# Mutating a minibinder against ribosomal protein uS4

The target is small ribosomal subunit protein uS4 from a Candidatus Woesearchaeota archaeon.

Target sequence: MGSIKKQSKKYSPPSHPWQRERLEEERKLSKEYGVKNKKEIWKASYMLGRFKRVAKKLIASSSSQGDVEKRQLIDRLKKYGLADDGTRMENVLNLNVNDIMNRRLQTIVYRGNMARSIEQARQFIVHGHVIIEGRKVTTPSYLVLKREETNVIFDPSSSLASNEHPERMTIEMKKAAEKEDENGAKKEEKDRRNAGRKEGKRNRARKRPEGKK

Starting binder: SLSESDEKALEAAMELLGQAEAAEASGDLDAEEDVRDRAGNLAMDWVSDRGERNGESSEETSKFARELIKAFNEADTPSELVEILMKAVRSS

In silico complex, binder last:
Amino acid sequence: MGSIKKQSKKYSPPSHPWQRERLEEERKLSKEYGVKNKKEIWKASYMLGRFKRVAKKLIASSSSQGDVEKRQLIDRLKKYGLADDGTRMENVLNLNVNDIMNRRLQTIVYRGNMARSIEQARQFIVHGHVIIEGRKVTTPSYLVLKREETNVIFDPSSSLASNEHPERMTIEMKKAAEKEDENGAKKEEKDRRNAGRKEGKRNRARKRPEGKK
Amino acid sequence: SLSESDEKALEAAMELLGQAEAAEASGDLDAEEDVRDRAGNLAMDWVSDRGERNGESSEETSKFARELIKAFNEADTPSELVEILMKAVRSS
């Protein structure tokens, strides 16, 4: 029943190299921006695609309505810090997913030296330690408005408002802590053996009073 | 039968459809773009959950996401976009 026609599509070289490059791109973005789920990258890619599609339509427009729509697109991009007064439609077509990802709260917290790693920045946000203009924002992927970027701070009631707080550890400090945990596990194991001897002594002592008396 | 994630996605999509229709009727282009943005975010959450439930590889799920994004960007109106999402969820 037509299995030969359905058994294989013609192999398309652009499709194969394109898919591999896309997966590598997603992996690099995930590492650089501390993304836990690729859907965060897909959401940024979708947003970028929408901006570019509108820009492509407007490049060809010479109408006064087209000029209004160009201004509206630029104003929206300026709101997010993705454009300025000199930005043209051609510049919008040169935007990259990285440009969108740079506006994520997680990225701004990390690059603003509020966290020592991109992963730590994510933890601080998710646990409710970051506020923007007086409100908590717990979404690492929140796109920070241009006007907001200087007002991203720690909640004053959070102990993380201090740079010296232990939870502001770097990756290197986490590795050192893991080494100490291994040494602590060895110490705990030793202490458990000693505690077991004490517990055993108490158990034998309790049994002796019960049985001998 | 539809998963709890599918049902939540359909419920949210139906609300967005009403908002899309209102924005289109009023000609409010900012509201239209807001619906497109929220529908896309809803869709990507749903695609991720669907991929996990179906045991898909990362490559399979990313391909599905990109195909849905393409369909969304080809939709002429926000209501058409939301209807594409609802159809995709109902077909899963």
């Amino acid at each position: 029943m037509g299995s030969i026609k359905k058994q294989s599509k013609k192999y398309s070289p652009p499709s194969h190299p394109w898919q591999r490059e896309r997966l590598e791109e997603e992996r690099k973005l995930s590492k650089e921006y501390g993304v836990k789920n690729k859907k965060e990258i897909w959401k940024a890619s979708y947003m970028l695609g929408r901006f570019k599609r509108v820009a492509k339509k407007l490049i060809a427009s010479s109408s006064s309505q087209g000029d209004v729509e160009k201004r509206q697109l630029i104003d929206r991009l300026k709101k997010y810090g993705l454009a300025d007064d000199g930005t043209r439609m051609e510049n919008v077509l040169n935007l990259n997913v990285n440009d969108i990802m740079n506006r994520r709260l997680q990225t701004i917290v990390y690059r603003g030296n509020m966290a020592r790693s991109i992963e730590q920045a994510r933890q601080f946000i998710v646990h409710g330690h970051v506020i923007i203009e007086g409100r908590k924002v717990t979404t690492p992927s929140y796109l920070v408005l241009k006007r907001e970027e200087t007002n991203v701070i720690f909640d004053p009631s959070s102990s993380l408002a201090s740079n010296e707080h232990p939870e502001r550890m770097t990756i290197e400090m986490k590795k050192a802590a893991e080494k100490e945990d291994e040494n602590g596990a060895k110490k705990e194991e030793k202490d458990r053996r000693n505690a077991g001897r004490k517990e055993g002594k108490r158990n034998r002592a309790r049994k002796r009073p019960e049985g001998k008396k | 039968s539809l998963s709890e994630s599918d049902e939540k996605a359909l419920e949210a999509a139906m609300e967005l459809l009403g908002q899309a229709e209102a924005a289109e009727a009023s000609g409010d282009l900012d509201a239209e773009e807001d619906v497109r943005d929220r529908a896309g975010n809803l869709a990507m959450d749903w695609v991720s959950d669907r991929g996990e439930r179906n045991g898909e590889s990362s490559e399979e799920t990313s391909k599905f996401a990109r195909e849905l994004i393409k369909a969304f960007n080809e939709a002429d109106t926000p209501s058409e976009l939301v209807e594409i999402l609802m159809k995709a969820v109902r077909s899963s």

All structures and binding effects described here are computed predictions, not measurements.

## 1. Asp45Tyr and Lys63Arg

Binder Asp45, in helix 2, forms salt bridges with target Lys39 and Lys43, while Lys63, in helix 3, grazes target Gln19. With these mutations, the binder likely ranks far below the baseline, the best design so far and here the starting sequence. No reliable pose emerges. Removing a carboxylate from between lysines is a plausible cause, though Lys63Arg may contribute.

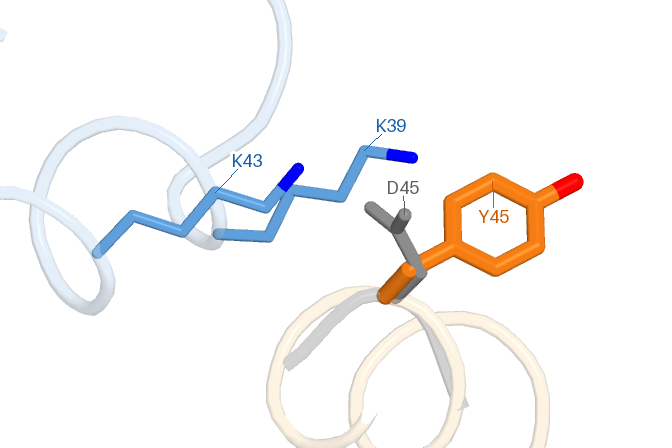
Asp45Tyr overlaid on the baseline pose near target Lys39 and Lys43, with the old side chain gray, the new one orange and target residues blue. Each close-up shows one of several predicted models, with close polar atoms joined by dashes; the text goes by what most predictions agree on, which may be fewer bonds.

## 2. Leu29Lys and Phe72Met

Binder Leu29, in helix 2, brushes target Gln72, and Phe72, in helix 3, rests against target Tyr46. For this pair, predicted binding is higher, and the mutant becomes the baseline.

Met72 still packs on Tyr46, whereas Lys29 makes no lasting contact. Binder Glu74 gains a backbone hydrogen bond with target Arg53, but Asp37 loses its salt bridge to target Arg50, and binder Arg36 and Arg66 now lie near target arginines. Flexible methionine may fit the tyrosine better, although neither mutation can be credited alone.

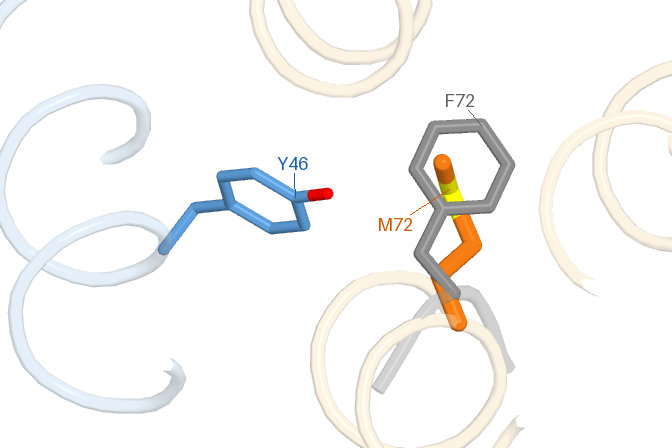
Phe72Met beside target Tyr46.

## 3. Ser48Thr and Ser62Phe

Binder Ser48, in helix 2, hydrogen-bonds to target Asn37 and touches Lys39. Ser62, in helix 3, hydrogen-bonds to target Glu26 and touches Trp42. When both change, predicted binding gets much worse.

Thr48 retains Lys39 and Phe62 meets target Arg22 and Trp42, but the hydrogen bonds vanish, as does binder Val47's contact with Trp42. Binder Asp37 regains its salt bridge, yet these sites seem better suited to small hydroxyl side chains.

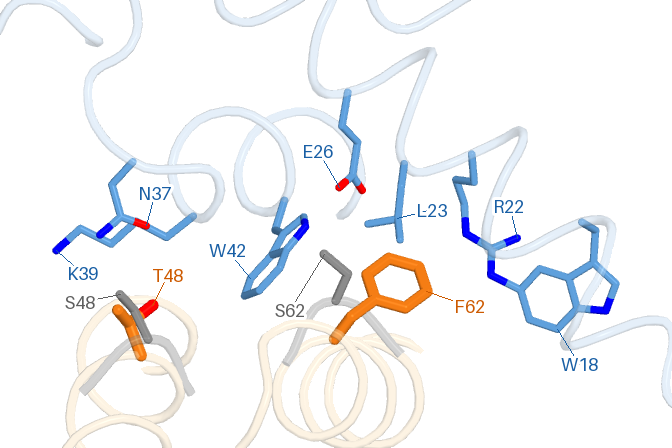
Ser62Phe and Ser48Thr among target Arg22, Glu26, Asn37, Lys39 and Trp42.

## 4. Val47Ala and Leu81Met

Binder Val47, in helix 2, leans on target Trp42, and Leu81, in helix 4, only skims target Tyr46. So altered, the binder likely ranks far below the baseline. Its placement is uncertain. Alanine may be too short to reach the indole, and methionine may disturb the binder's own packing.

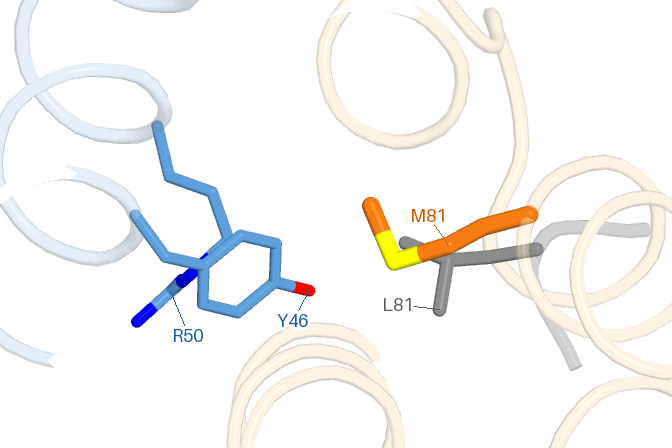
Leu81Met near target Tyr46 and Arg50.

## 5. Gly40Val and Leu81Arg

Binder Gly40, in helix 2, and Leu81 both lie at the fringe of target Tyr46. For this mutant, computed binding is far lower, with no dependable pose. Valine could crowd the tyrosine, while arginine adds positive charge near an already basic surface.

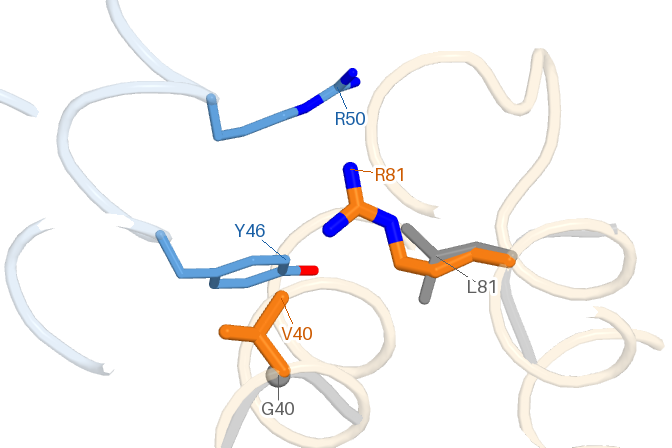
Gly40Val and Leu81Arg overlaid on the baseline pose near target Tyr46 and Arg50.

## 6. Met44Lys and Met72Ile

Binder Met44, in helix 2, packs against target Trp42 and Lys43, and Met72 against Tyr46. With both methionines replaced, predicted binding gets much worse, and the complex is poorly defined. Lys44 would set a positive charge beside Lys43, and β-branched isoleucine may fit Tyr46 less readily than methionine.

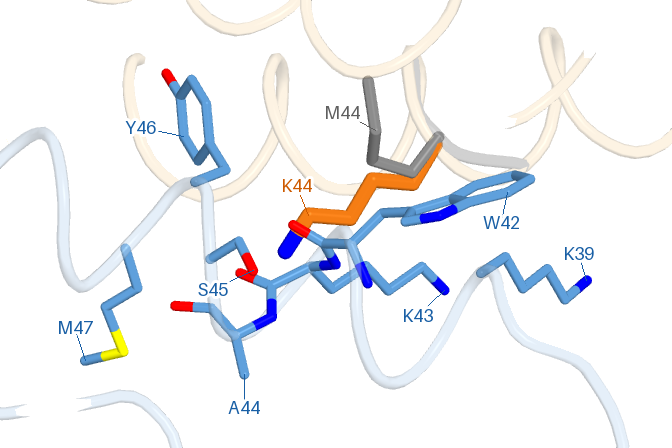
Met44Lys overlaid on the baseline pose near target Lys39, Trp42, Lys43 and Tyr46.

## 7. Arg50Lys and Phe64Leu

Neither binder Arg50, in helix 2, nor Phe64, in helix 3, touches the target consistently. With these mutations, the binder likely ranks far below the baseline and has no settled pose. Interface contacts do not explain this, though the smaller leucine might weaken the binder's fold.

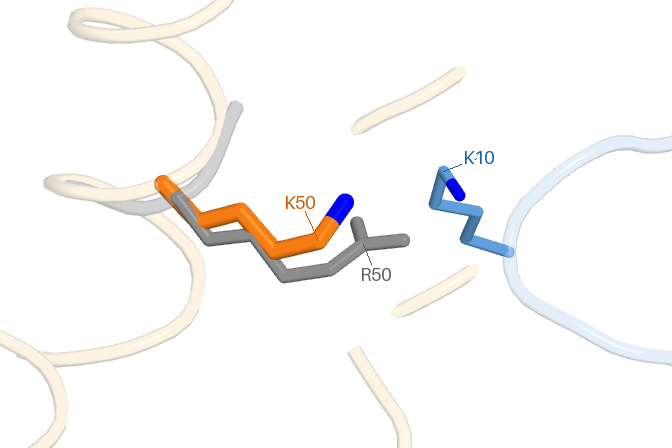
Binder Arg50Lys overlaid on the baseline pose near target Lys10.

## 8. Val47Trp and Asn73Asp

Binder Val47 contacts target Trp42. Asn73, in helix 3, lies against target Tyr46 and Gly49 and shares a backbone hydrogen bond with Arg53. For this pair, modelled binding is far lower, and no trustworthy pose results. Tryptophan may overfill valine's space, and aspartate lacks asparagine's side-chain hydrogen-bond donor.

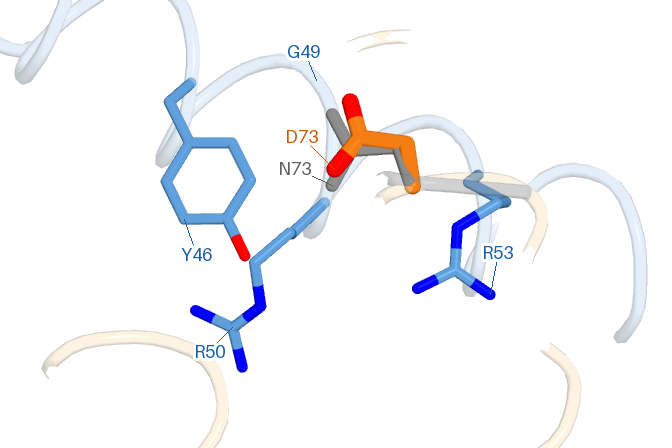
Asn73Asp near target Tyr46, Gly49, Arg50 and Arg53.

## 9. Arg50Lys and Glu74Met

Binder Arg50 has no regular target partner, while Glu74, in helix 3, makes a backbone hydrogen bond with target Arg53. Here predicted binding gets much worse, leaving the pose uncertain. Methionine removes a negative charge near Arg53, but Arg50Lys also appears in mutant 7 and could be responsible.

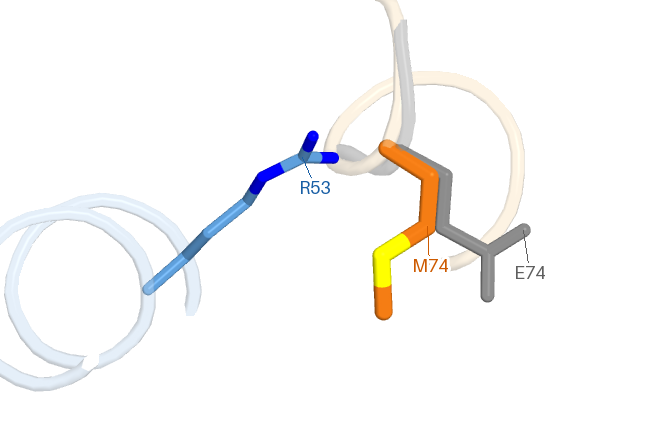
Glu74Met overlaid on the baseline pose beside target Arg53.

## 10. Val47His and Glu67Pro

Binder Val47 sits against target Trp42, and Glu67, in helix 3, makes no sustained target contact. With these changes, the binder likely ranks far below the baseline.

His47 still meets Trp42, and Pro67 remains off the interface. Binder Asp37 and Glu59 gain salt bridges, but Glu33 stops packing on target Arg76 and Glu74 loses its bond with Arg53. Proline may distort the helix, and polar histidine may be a poor substitute for valine.

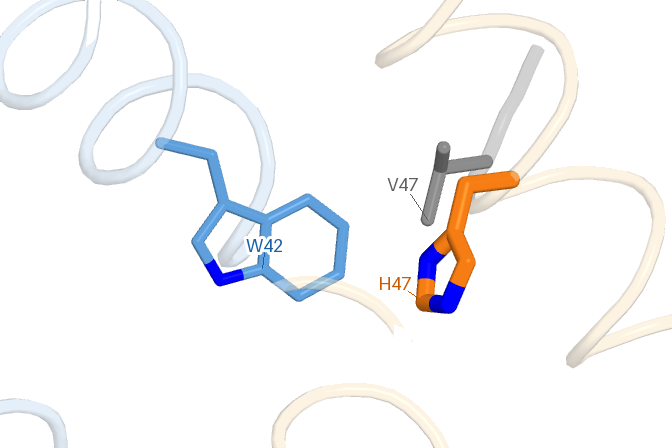
Val47His beside target Trp42.

## 11. Val47Ala and Arg50Tyr

Binder Val47 again starts against target Trp42, with binder Arg50 making no steady contact. For this combination, predicted binding is lower. Neither new residue holds a target contact, so lost packing on Trp42 is a reasonable explanation. Smaller, larger and more polar replacements all accompany declines, suggesting that valine fits well, though none is tested alone.

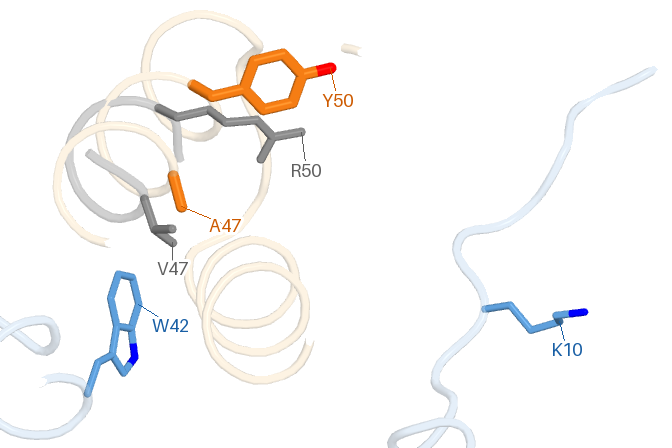
Binder Val47Ala and Arg50Tyr with target Trp42 and Lys10.

## 12. Lys29Gln and Leu81Arg

Binder Lys29 has no persistent target contact, and Leu81 just reaches target Tyr46. With both changed, expected binding gets much worse, and no clear pose is found. Every Leu81 replacement accompanies a large decline, hinting that this leucine supports the binder's fold.

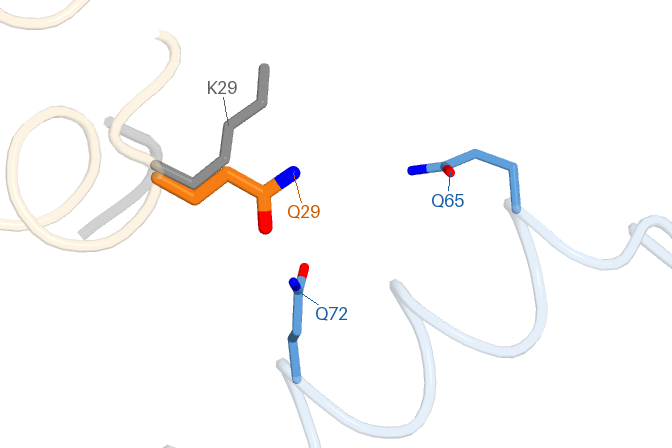
Lys29Gln overlaid on the baseline pose near target Gln65 and Gln72.

## 13. Thr61Trp and Glu67Asn

Binder Thr61, in helix 3, touches target Trp42, while Glu67 stays off the interface. With this pair, the binder likely ranks below the baseline. Trp61 also packs on Trp42, and Asn67 finds no partner. The larger ring apparently reaches nothing new, and the contacts leave the decline unexplained.

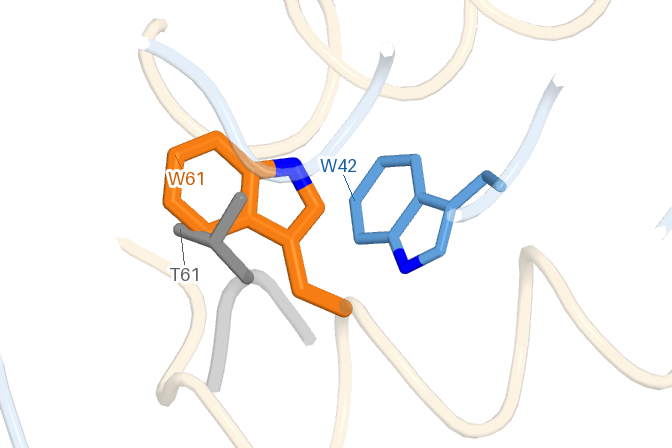
Thr61Trp beside target Trp42.

## 14. Ser48Arg and Glu56Tyr

Binder Ser48 engages target Asn37 and Lys39, while Glu56, in a loop, has no stable target partner. For these mutations, computed binding is far lower, without a credible pose. Arginine brings bulk and like charge to Lys39, consistent with the preference for serine suggested by mutant 3.

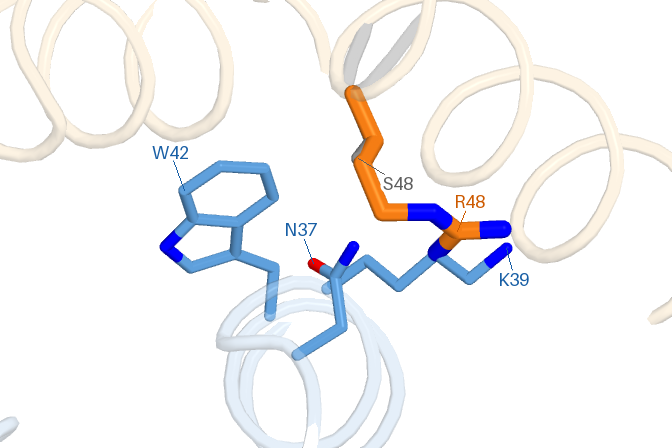
Ser48Arg overlaid on the baseline pose near target Asn37, Lys39 and Trp42.

## 15. Ile69Ala and Glu74Gln

Binder Ile69, in helix 3, spans target Trp42 and Tyr46, and Glu74 bonds with Arg53. When both are replaced, predicted binding gets much worse, and the pose is unresolved. Alanine probably leaves a gap beside the aromatic rings, while glutamine, like methionine earlier, removes the charge near Arg53.

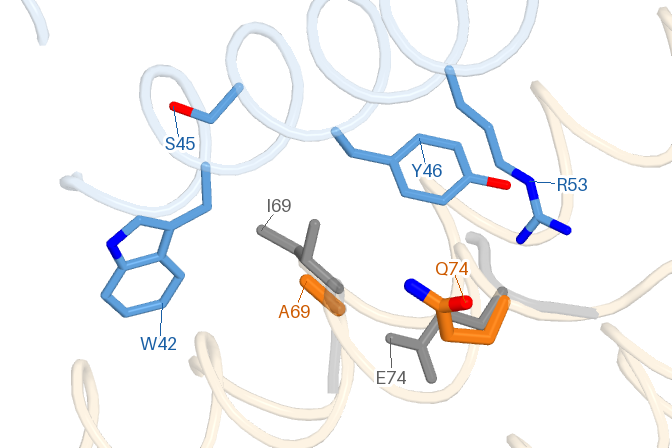
Ile69Ala and Glu74Gln overlaid on the baseline pose near target Trp42, Tyr46 and Arg53.

## 16. Gly40Leu and Ser62Pro

Binder Gly40 lightly touches target Tyr46, and Ser62 contacts Glu26 and Trp42. With these substitutions, the binder likely ranks far below the baseline and cannot be placed reliably. Leucine, like valine, may crowd Tyr46. Proline lacks the hydroxyl that bonds to Glu26 and may kink helix 3.

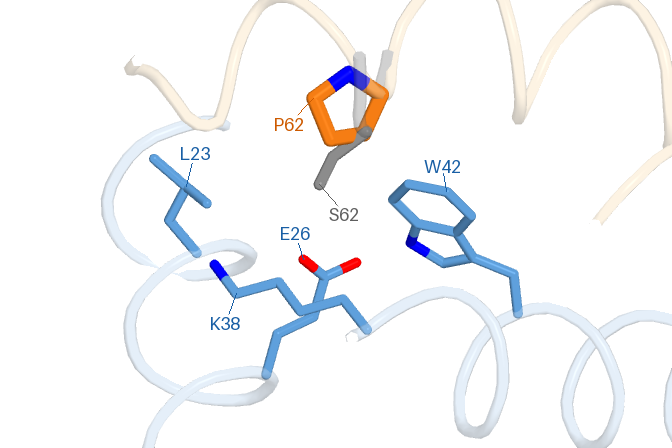
Ser62Pro overlaid on the baseline pose near target Leu23, Glu26, Lys38 and Trp42.

## 17. Arg66Tyr and Glu67Asp

Binder Arg66, in helix 3, presses against the like-charged target Arg22, while Glu67 has no target partner. For this pair, predicted binding is higher, and the mutant becomes the baseline.

Tyr66 packs on target Arg22, Glu26 and Trp42 and hydrogen-bonds to Glu26. Asp67 makes no steady contact. A neutral ring with a hydroxyl plausibly relieves repulsion while suiting this mixed aromatic and charged patch, although Tyr66 is not tested alone.

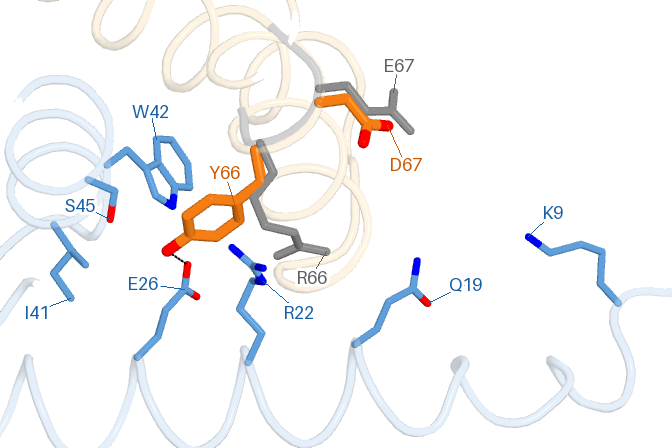
Arg66Tyr and Glu67Asp with target Arg22, Glu26 and Trp42.

## The resulting design

Mutant 17 is the best design overall, carrying Leu29Lys, Phe72Met, Arg66Tyr and Glu67Asp. Its predicted binding is far better than the starting binder's, and its interface is confidently modelled.

Final binder: SLSESDEKALEAAMELLGQAEAAEASGDKDAEEDVRDRAGNLAMDWVSDRGERNGESSEETSKFAYDLIKAMNEADTPSELVEILMKAVRSS

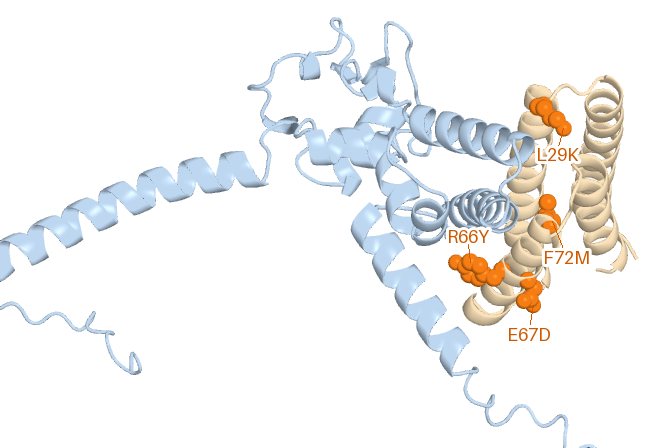
The final complex, with the target pale blue, the binder pale orange and side chains that differ from the start as orange spheres.

## What the target wants

The predictions favor close nonpolar packing around target Trp42 and Tyr46, supplied by binder Met44, Val47, Ala65, Ile69 and Met72. They also favor tyrosine at binder position 66, between target Arg22, Glu26 and Trp42.

Acidic side chains suit the basic rim. In the final model, binder Glu33 and Asp37 pair with target Arg50, Asp45 with Lys39 and Lys43, and Glu74 and Asp76 with Arg53. Small or polar residues complete the fit: Gly40, Ser48, Thr61, Ser62 and Asn73.

Because mutations come in pairs, individual preferences remain inferences. The predictions argue against positive charge facing the target's lysines and arginines, extra bulk at binder positions 40, 48 and 62, trimming Val47 or Ile69, replacing Leu81, and placing proline in helix 3.